The surface that the binder covers belongs to a TATA-binding protein-associated factor 172-like domain from Bilateria, the target throughout this page. It is made of neighbouring helices and the loop that follows the last of them. The helices offer a mixed surface, with greasy patches of leucine, isoleucine, valine and alanine bordered by histidine, arginine, glutamate and lysine. The loop is different: it is rich in proline and glycine and carries an exposed tryptophan. The binder is a 93-residue minibinder that lays its second and third helices along this face, with its fourth helix reaching the loop. Every structure and every ranking described here comes from a structure prediction model, not from an experiment, so whether any of these designs really binds is unknown.

Target sequence: MTTRLDRLFLLLDTGSTPLVRKSAAEQLGEVQRLHPHELQNLLTKVHMYLRSPTWETRIASGQAVEAIAKNVPQWEPVGLVKKGD

Starting binder sequence: EEEEEEEEEEFRRIARRALRRLRRIRRRPPGYRGSALKRLILEMVRRAIKAGRRNPRFSEILLEYIIEVLERSPNYEAAVDFLIRALEELLAE

Here is the predicted structure of the unmutated complex.
């Protein structure tokens, strides 16, 4: 059995309740916050689950996208704005 | 069939609303754009999640746009331009 990340995606895909799946999605957001360099890896895997035939998994995948997006720092323009707006 | 038309029209309304907000964001001074874009993206994700139960195609398309912008946009201006073009293409269908 592999790392925490593999466990989180297993729960996202097969969690027994919507709450378990949502918790896994939120923890993926925390993984992104702590490990920003993992963004592409996380999104590639989440993208696979967006295409799941199971609607619960598709919902959880969207919740993972939300949690990850909350933790992406690239939304602030650097060098474009001098402040004071 | 009848439900599919209603779901598609609802999704087109969501897309049009998002497009109007993106165009508004693009007009703002650069310093005010970042947080507004992030708020809009999060709202788009939440709406796509809600839509996914009844219209998984729209939800998938919208979330894929968001994944693309998160992965590939070097700054929020590029993200705004990408999303505008993506939604314009979606609405042209």
């Amino acid at each position: 059995m592999t790392t925490r990340l593999d466990r989180l995606f297993l729960l996202l895909d097969t969690g027994s309740t919507p709450l378990v799946r949502k918790s896994a999605a939120e923890q993926l957001g925390e993984v992104q916050r702590l490990h920003p360099h993992e963004l592409q890896n996380l999104l590639t895997k989440v993208h696979m689950y967006l295409r799941s035939p199971t609607w619960e998994t598709r919902i959880a995948s969207g919740q993972a996208v939300e949690a990850i997006a909350k933790n992406v720092p690239q939304w602030e323009p650097v060098g474009l704005v001098k402040k004071g707006d | 069939e009848e439900e599919e038309e209603e779901e598609e029209e609802e999704f087109r309304r969501i897309a049009r609303r998002a497009l109007r907000r993106l165009r508004r964001i693009r007009r703002r001074p650069p310093g005010y754009r970042g947080s507004a874009l992030k708020r809009l993206i999060l709202e788009m994700v939440r709406r796509a999640i809600k839509a996914g139960r009844r219209n998984p195609r729209f939800s998938e398309i919208l979330l894929e746009y968001i994944i693309e912008v998160l992965e590939r946009s070097p700054n929020y201006e590029a993200a705004v331009d990408f999303l505008i073009r993506a939604l314009e293409e979606l609405l042209a269908e």

In the starting model, binder helix 2 runs past target Glu66, Ala69 and Lys70, while helix 3 lies over Leu43, His47, Leu50 and Val65. Target Trp75, in the loop, is touched from several sides, by binder Leu37, Ile41, Val69, Leu70 and Ala79. Each variant below is compared with the parent, meaning the best-ranked design at that point.

The first variant carries two substitutions in binder helix 2, Lys38 to Glu and Ile41 to Leu. In the parent, the Lys38 side chain hydrogen-bonds to the backbone of target Lys70 and lies against that residue, while Ile41 rests on target Trp75. The variant ranks far lower, and the parent stays. Glu38 keeps only a marginal contact with Ala69 and Lys70, Leu41 only a marginal one with Trp75, and nearby Leu42 loses its contact with Ala69. The lost hydrogen bond probably matters, but the two substitutions arrive together and their effects can't be separated here.

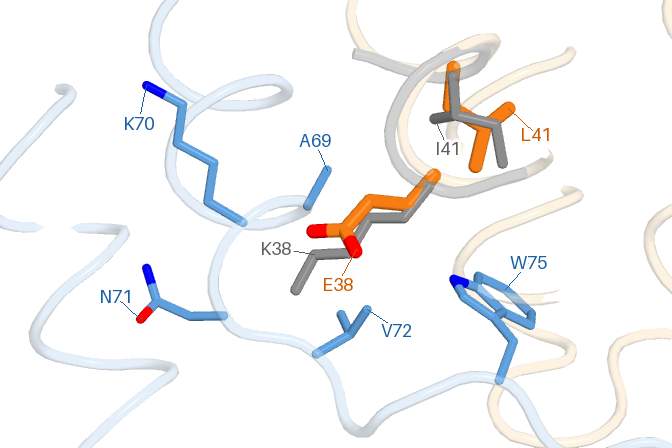
Lys38 to Glu and Ile41 to Leu near target Ala69, Lys70, Asn71, Val72 and Trp75, with the old side chains in gray, the new ones in orange and the target's residues in blue. The close-ups each come from a single predicted structure, whose polar contacts are dashed; the text goes by what most predictions agree on, which may be fewer bonds.

Next comes Tyr76 to Phe, at the start of binder helix 4. Tyr76 sits at the edge of the interface, with slight contact to target Trp75. This variant ranks higher and becomes the parent, so Phe76 is carried forward. Phe76 touches Trp75 as lightly as tyrosine does, and binder Glu71 gains a hydrogen bond to target Gln40. The substitution removes only a hydroxyl group, so a plausible reason is that a purely nonpolar ring suits this place beside the tryptophan better.

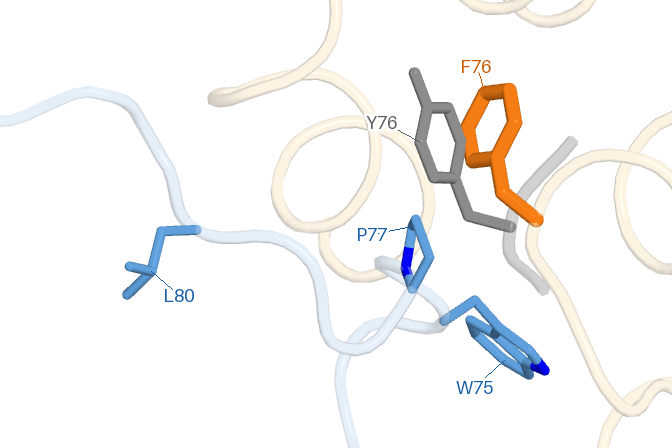
Tyr76 to Phe near target Trp75, Pro77 and Leu80.

Val69 to Ala trims a side chain in binder helix 3. Val69, too, has only a light contact with target Trp75. The variant ranks far lower than the parent, which is kept. Ala69 still grazes Trp75, but other contacts go: binder Val45 leaves target Val65, Glu71 loses its hydrogen bond to Gln40, and the backbone of binder Ser73 no longer hydrogen-bonds to Trp75. The likely cause is the loss of nonpolar bulk, though the direct contact changes so little that it can't account for the size of the drop by itself.

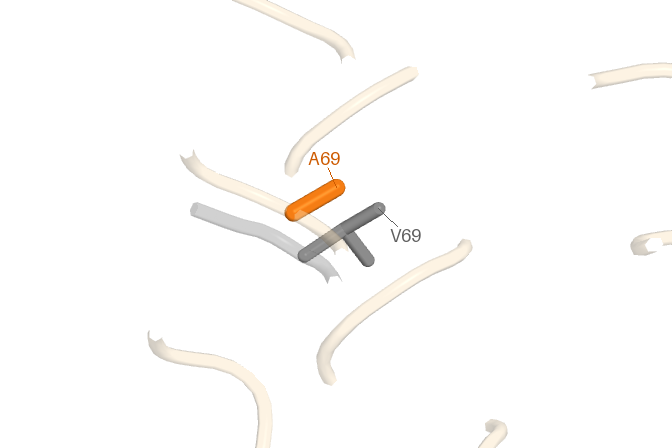
Val69 to Ala, with no target residue close enough to be drawn.

Ser59 to Phe puts a large aromatic side chain near the start of binder helix 3, where the serine has no steady contact with the target. The result ranks higher, and Phe59 joins Phe76 in the new parent. Phe59 now lies against target Leu50, Trp55, Arg58 and Ile59, and binder Pro56 picks up Trp55. There is some rearrangement too: Glu60 trades its salt bridge with Arg51 for one with Arg58, Ile67 leaves Leu43, and Glu71 gives up its hydrogen bond to Gln40. The gain probably reflects new nonpolar and aromatic surface covering a patch that serine leaves open.

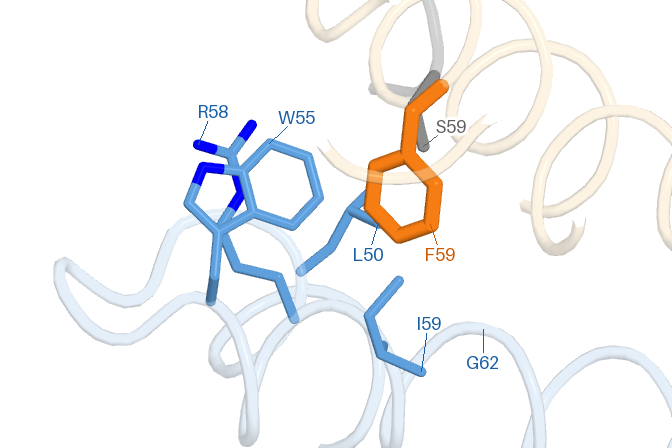
Ser59 to Phe near target Leu50, Trp55, Arg58, Ile59 and Gly62.

In helix 4, Ala79 to Tyr replaces a small residue that rests directly on target Trp75. The variant ranks lower, so Ala79 stays. Tyr79 has no steady contact with the target at all, and the hydrogen bond from the Ser73 backbone to Trp75 disappears as well. Tyrosine is much larger than alanine, and the likely reading is that it doesn't fit the close spacing beside the tryptophan.

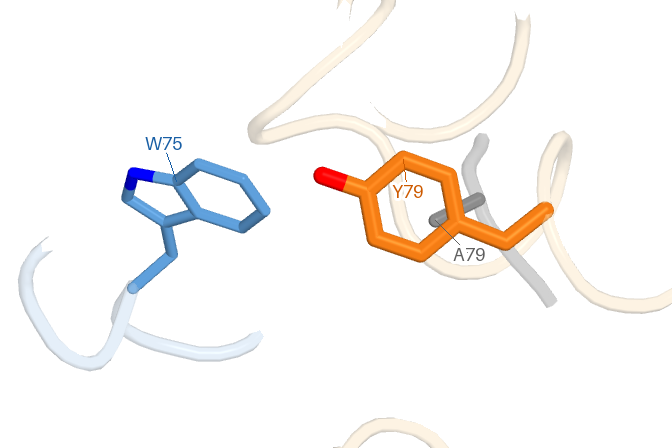
Ala79 to Tyr near target Trp75.

Two substitutions in helix 2 are tried together, Ser35 to Asn and Arg46 to Glu. Ser35 only grazes target Gln74. Arg46 forms a salt bridge with target Glu66 and lies along it, though it also sits close to the like-charged Lys70. The variant ranks about level with the parent, which is retained. Asn35 gains a hydrogen bond to Gln74, whereas Glu46 loses the salt bridge and now faces Glu66 with the same charge. Binder Ile49 adds a contact with Glu66, and Val45 loses Val65. The gains may offset the lost charge pairing, but the pair doesn't show what either substitution does alone.

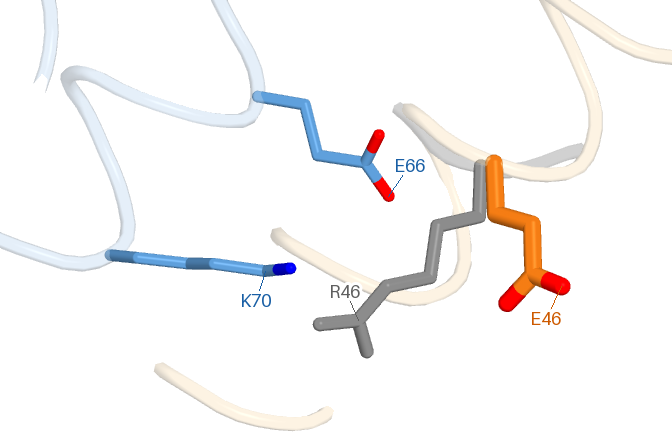
Arg46 to Glu, from the variant that also carries Ser35 to Asn, near target Glu66 and Lys70.

Another pair changes both ends of binder helix 3: Pro56 to Tyr and Leu70 to Arg. Pro56 rests on target Trp55, and Leu70 sits among Leu43, Ala69 and Trp75. This variant ranks far lower and is dropped. The whole binder shifts on the target. Tyr56 moves to Leu50 and Arg51, Arg70 ends up against Leu39, and binder Leu37 loses Trp75. Phe59 leaves Trp55 for Gly62 and Val65. Placing a charged arginine where leucine meets nonpolar residues is a likely contributor, but the tyrosine may share the blame.

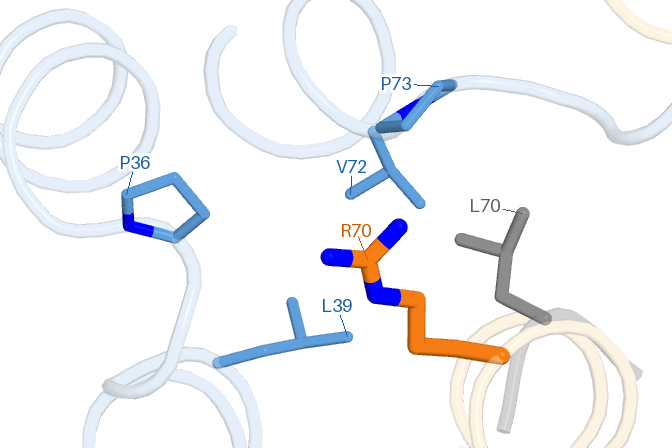
Leu70 to Arg, from the variant that also carries Pro56 to Tyr, near target Pro36, Leu39, Val72 and Pro73, with the old binder laid onto the new pose.

Ala36 to Glu and Val45 to Ile come next, both in helix 2. Ala36 has no steady contact with the target, while Val45 touches Val65 and Glu66. The outcome is about the same as the parent's, and neither substitution is kept. Glu36 remains free of the target, and Ile45 touches the same two residues as valine. Isoleucine is only slightly larger and equally nonpolar, which fits the lack of change.

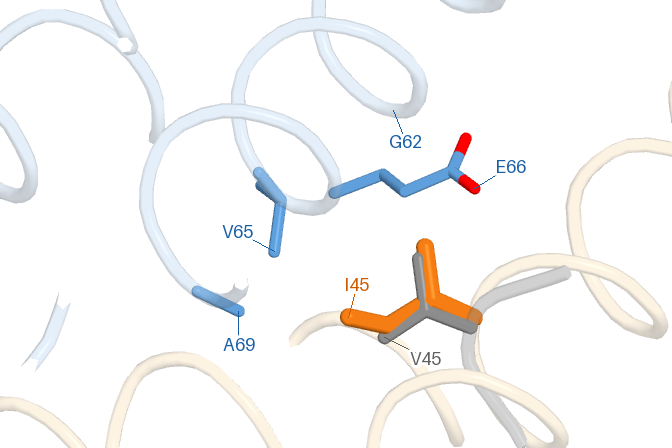
Val45 to Ile, from the variant that also carries Ala36 to Glu, near target Gly62, Val65, Glu66 and Ala69.

The following variant combines Glu64 to Ser with Val69 to Ala, both in helix 3. Glu64 lies against target His47 and forms a salt bridge with Arg51; Val69 still has its light contact with Trp75. Together they rank lower, and the parent stands. Ser64 forms a hydrogen bond to His47 but can't pair with Arg51, because it has no charge. Ala69 grazes Trp75 as before. Contacts elsewhere also go, including the hydrogen bond from the Lys38 side chain to the backbone of target Val72 and the one from the Ser73 backbone to Trp75. Val69 to Ala ranks lower by itself in the earlier parent, so the share due to Glu64 remains open.

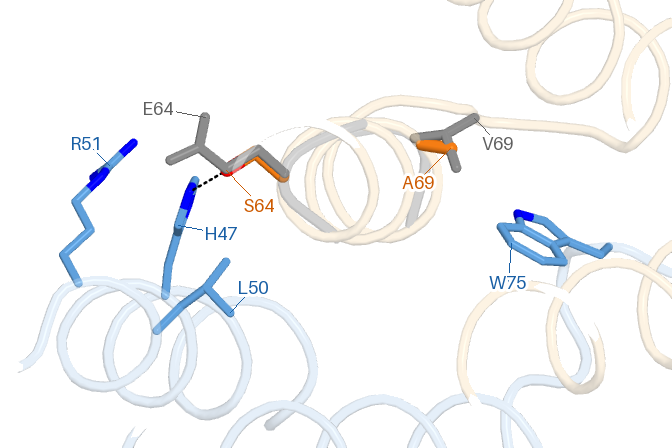
Glu64 to Ser and Val69 to Ala near target His47, Leu50, Arg51 and Trp75.

Position 69 is then tested in the other direction, with Val69 to Leu. The old valine only skims target Trp75. The variant and the parent rank about the same, and valine is kept. Leu69 makes a fuller contact with Trp75, and binder Leu63 gains Gly62, while Val45 loses Val65. Leucine keeps the nonpolar bulk that alanine lacks, which probably explains why this swap is tolerated.

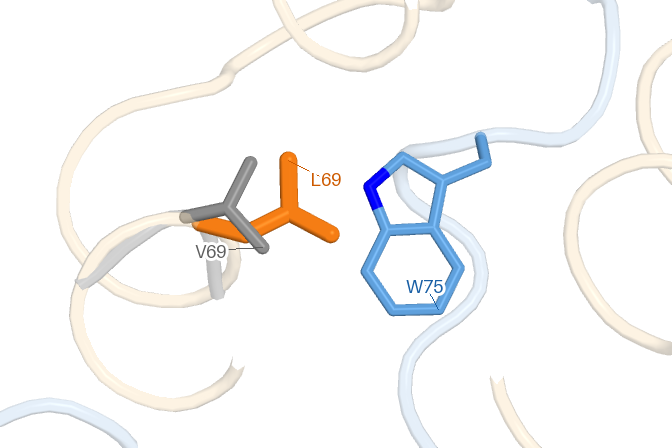
Val69 to Leu near target Trp75.

Phe59 to Asp returns to the start of helix 3. The phenylalanine covers target Leu50, Trp55, Arg58 and Ile59. With aspartate there, the variant ranks far lower, and Phe59 remains. Asp59 keeps only a slight contact with Arg58. Binder Pro56 moves onto Arg58, but Lys38 loses its hydrogen bond to the Val72 backbone, Val45 loses Val65 and Arg46 loses its packing on Glu66. A small charged side chain probably can't replace the nonpolar cover of the ring, and the nearby target arginine apparently doesn't make up for it.

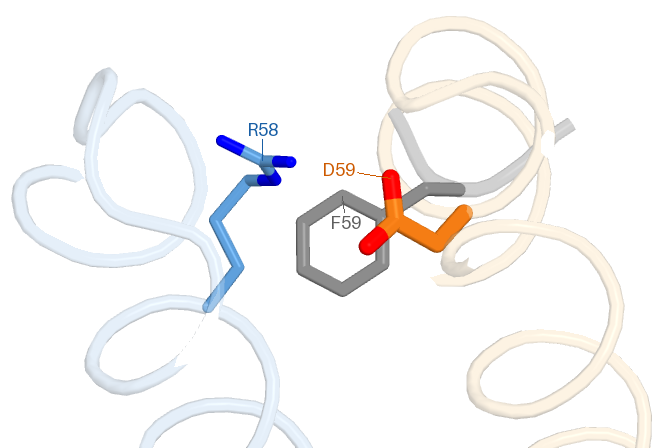
Phe59 to Asp near target Arg58, with the old binder laid onto the new pose.

Phe76 to Met swaps an aromatic ring for a flexible nonpolar chain in helix 4. Phe76 has a light contact with target Trp75. This variant ranks level with the parent, which keeps its phenylalanine. Met76 rests more fully on Trp75, and Glu60 gains a salt bridge with Arg51, but Val45 loses Val65 and the Ser73 backbone loses its hydrogen bond to Trp75. Both side chains are nonpolar, which is probably why the exchange is close to neutral.

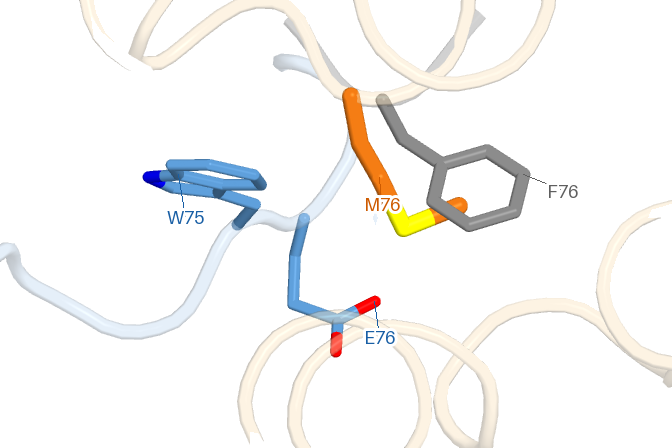
Phe76 to Met near target Trp75 and Glu76.

With Ile41 to Ala, a helix 2 side chain that lies on target Trp75 is cut back. The variant ranks about the same, and the parent is unchanged. Ala41 has no steady contact with the target. However, Lys38 now reaches Trp75, Leu42 touches Glu66 and Glu60 forms a salt bridge with Arg51, while Val45 and the Ser73 backbone each lose a contact. Neighbours seem to cover for the missing bulk, so Ile41 looks less important than its contact suggests.

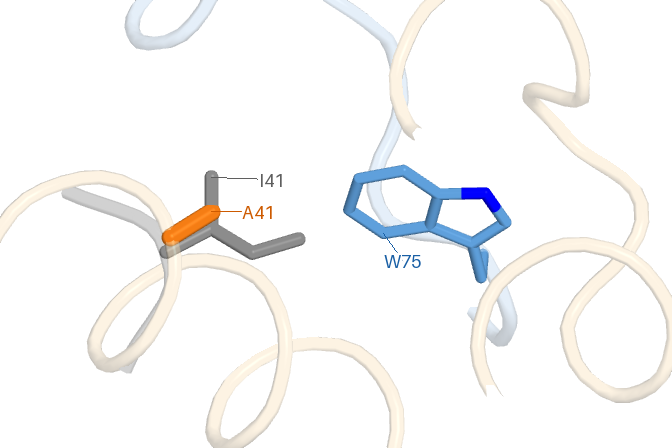
Ile41 to Ala near target Trp75.

Glu71 to Leu, in helix 3, is paired with Ala79 to Leu, in helix 4. The backbone of Glu71 hydrogen-bonds to target Gln40, and the residue lies on Gln40 and Leu43; Ala79 rests on Trp75. The pair ranks lower and isn't adopted. Leu71 still touches Gln40 and Leu43 but loses the hydrogen bond, while Leu79 has no steady target contact. Leu70 and the Ser73 backbone also lose their contacts with Trp75. Leu79, like Tyr79 before it, may be too large for its place, though the contribution of Leu71 isn't isolated.

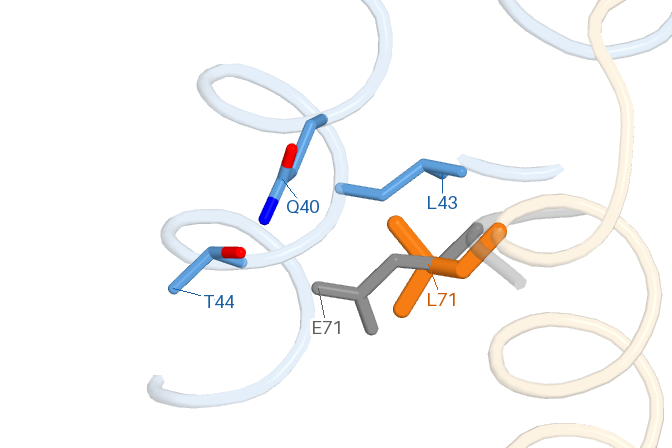
Glu71 to Leu, from the variant that also carries Ala79 to Leu, near target Gln40, Leu43 and Thr44.

Pro30 to Ile and Leu37 to Phe are introduced together in the first half of helix 2. In the current parent, Pro30 has no steady contact with the target, and Leu37 lies on Trp75. The variant ranks higher and becomes the parent, now carrying Ile30, Phe37, Phe59 and Phe76. Ile30 settles on target Pro77 and Gly79, and Phe37 stays on Trp75. Binder Arg33 also reaches Pro77, Ile66 reaches Val65, and the backbones of binder Pro74 and target Glu76 hydrogen-bond. Leu70 loses Trp75, and Lys38 its hydrogen bond to Val72. Extra nonpolar cover over the loop is the likely benefit, but the credit can't be divided between the two substitutions.

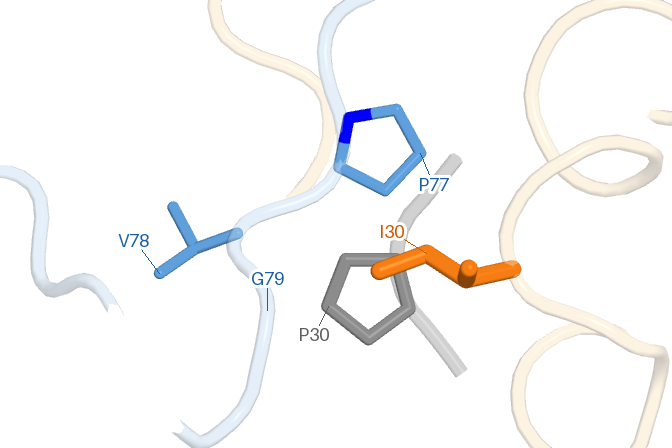
Pro30 to Ile, from the variant that also carries Leu37 to Phe, near target Pro77, Val78 and Gly79.

Arg33 to Lys keeps the positive charge in helix 2 but changes the shape of the side chain. Arg33 lies on target Pro77. The variant ranks lower, and arginine stays. Lys33 still touches Pro77, yet binder Pro74 and Phe76 lose their contacts with target Glu76, and the side chain of binder Glu77 loses its hydrogen bond to the Val78 backbone. Charge alone evidently isn't the whole story, and the direct contact doesn't explain the drop.

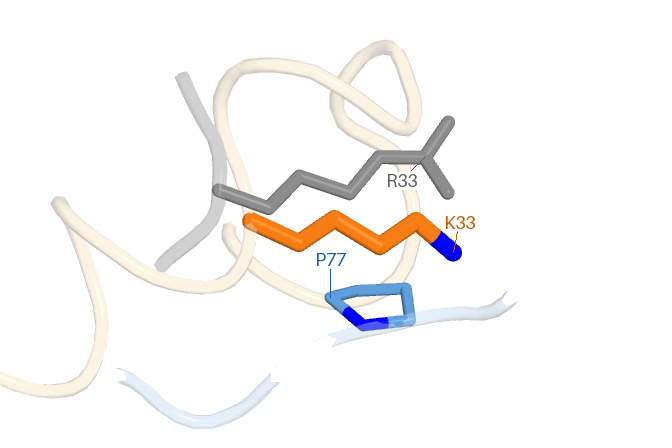
Arg33 to Lys near target Pro77.

Asn75 to Asp adds a negative charge in the loop before helix 4, where the asparagine only brushes target Trp75. It ranks lower than the parent, so Asn75 is kept. Asp75 touches Trp75 just as lightly. The losses lie elsewhere: Glu60 drops its salt bridge with Arg58, Pro74 its contact with target Glu76, and Glu77 its hydrogen bond to the Val78 backbone. The added charge may disturb the loop, but the contacts don't settle the cause.

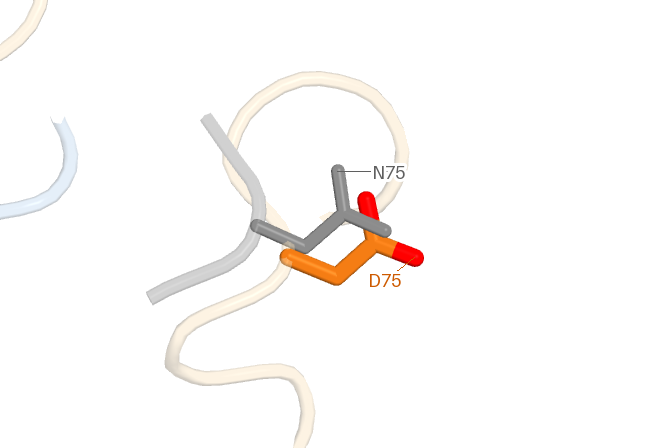
Asn75 to Asp, with no target residue close enough to be drawn.

The best design overall is therefore the parent with Pro30 to Ile, Leu37 to Phe, Ser59 to Phe and Tyr76 to Phe, and it ranks far higher than the starting design.

Final binder sequence: EEEEEEEEEEFRRIARRALRRLRRIRRRPIGYRGSAFKRLILEMVRRAIKAGRRNPRFFEILLEYIIEVLERSPNFEAAVDFLIRALEELLAE

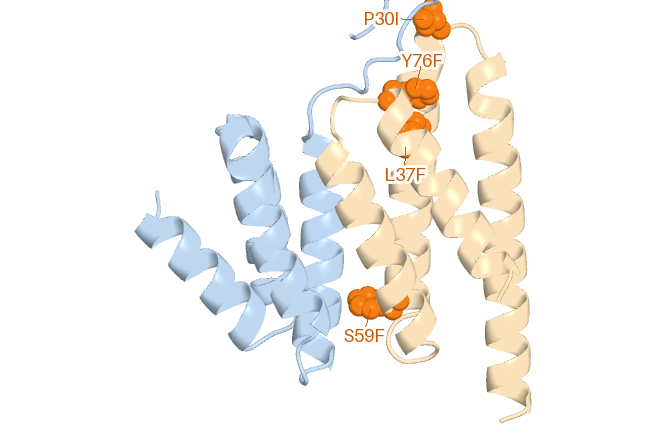
The whole final complex, with the target in pale blue, the binder in pale orange and the side chains that differ from the start as orange spheres.

What this target wants from a binder, as far as the predictions show, is nonpolar cover at both ends of the site, joined by a few well-placed polar contacts. At the helical end, position 59 has the clearest preference: phenylalanine over Leu50, Trp55, Arg58 and Ile59 is favored over both serine and aspartate. At the loop end, the predictions favor Ile30 and Phe37 as a pair over Pro77, Gly79 and Trp75, and a nonpolar side chain at position 76, where phenylalanine ranks above tyrosine and level with methionine.

Around Trp75, size matters. Position 69 does well with valine or leucine and poorly with alanine, while position 79 favors alanine itself, since tyrosine ranks lower there and leucine does so in a pair. Ile41 can shrink to alanine at little predicted cost. Leu70 is best left nonpolar, although the arginine tested there came with a second substitution. Arg33 is favored over lysine, and Asn75 over aspartate.

Among the polar positions, Lys38 beside Lys70, Glu64 between His47 and Arg51, and Glu71 by Gln40 are sensible to keep, but each was changed only alongside another residue, so their separate value is unproven. The Arg46 salt bridge with Glu66 looks less critical, as its reversal, made together with Ser35 to Asn, leaves the ranking about the same. The things to avoid, on these predictions, are charge in the nonpolar patches, bulk at position 79 and lost bulk at position 69.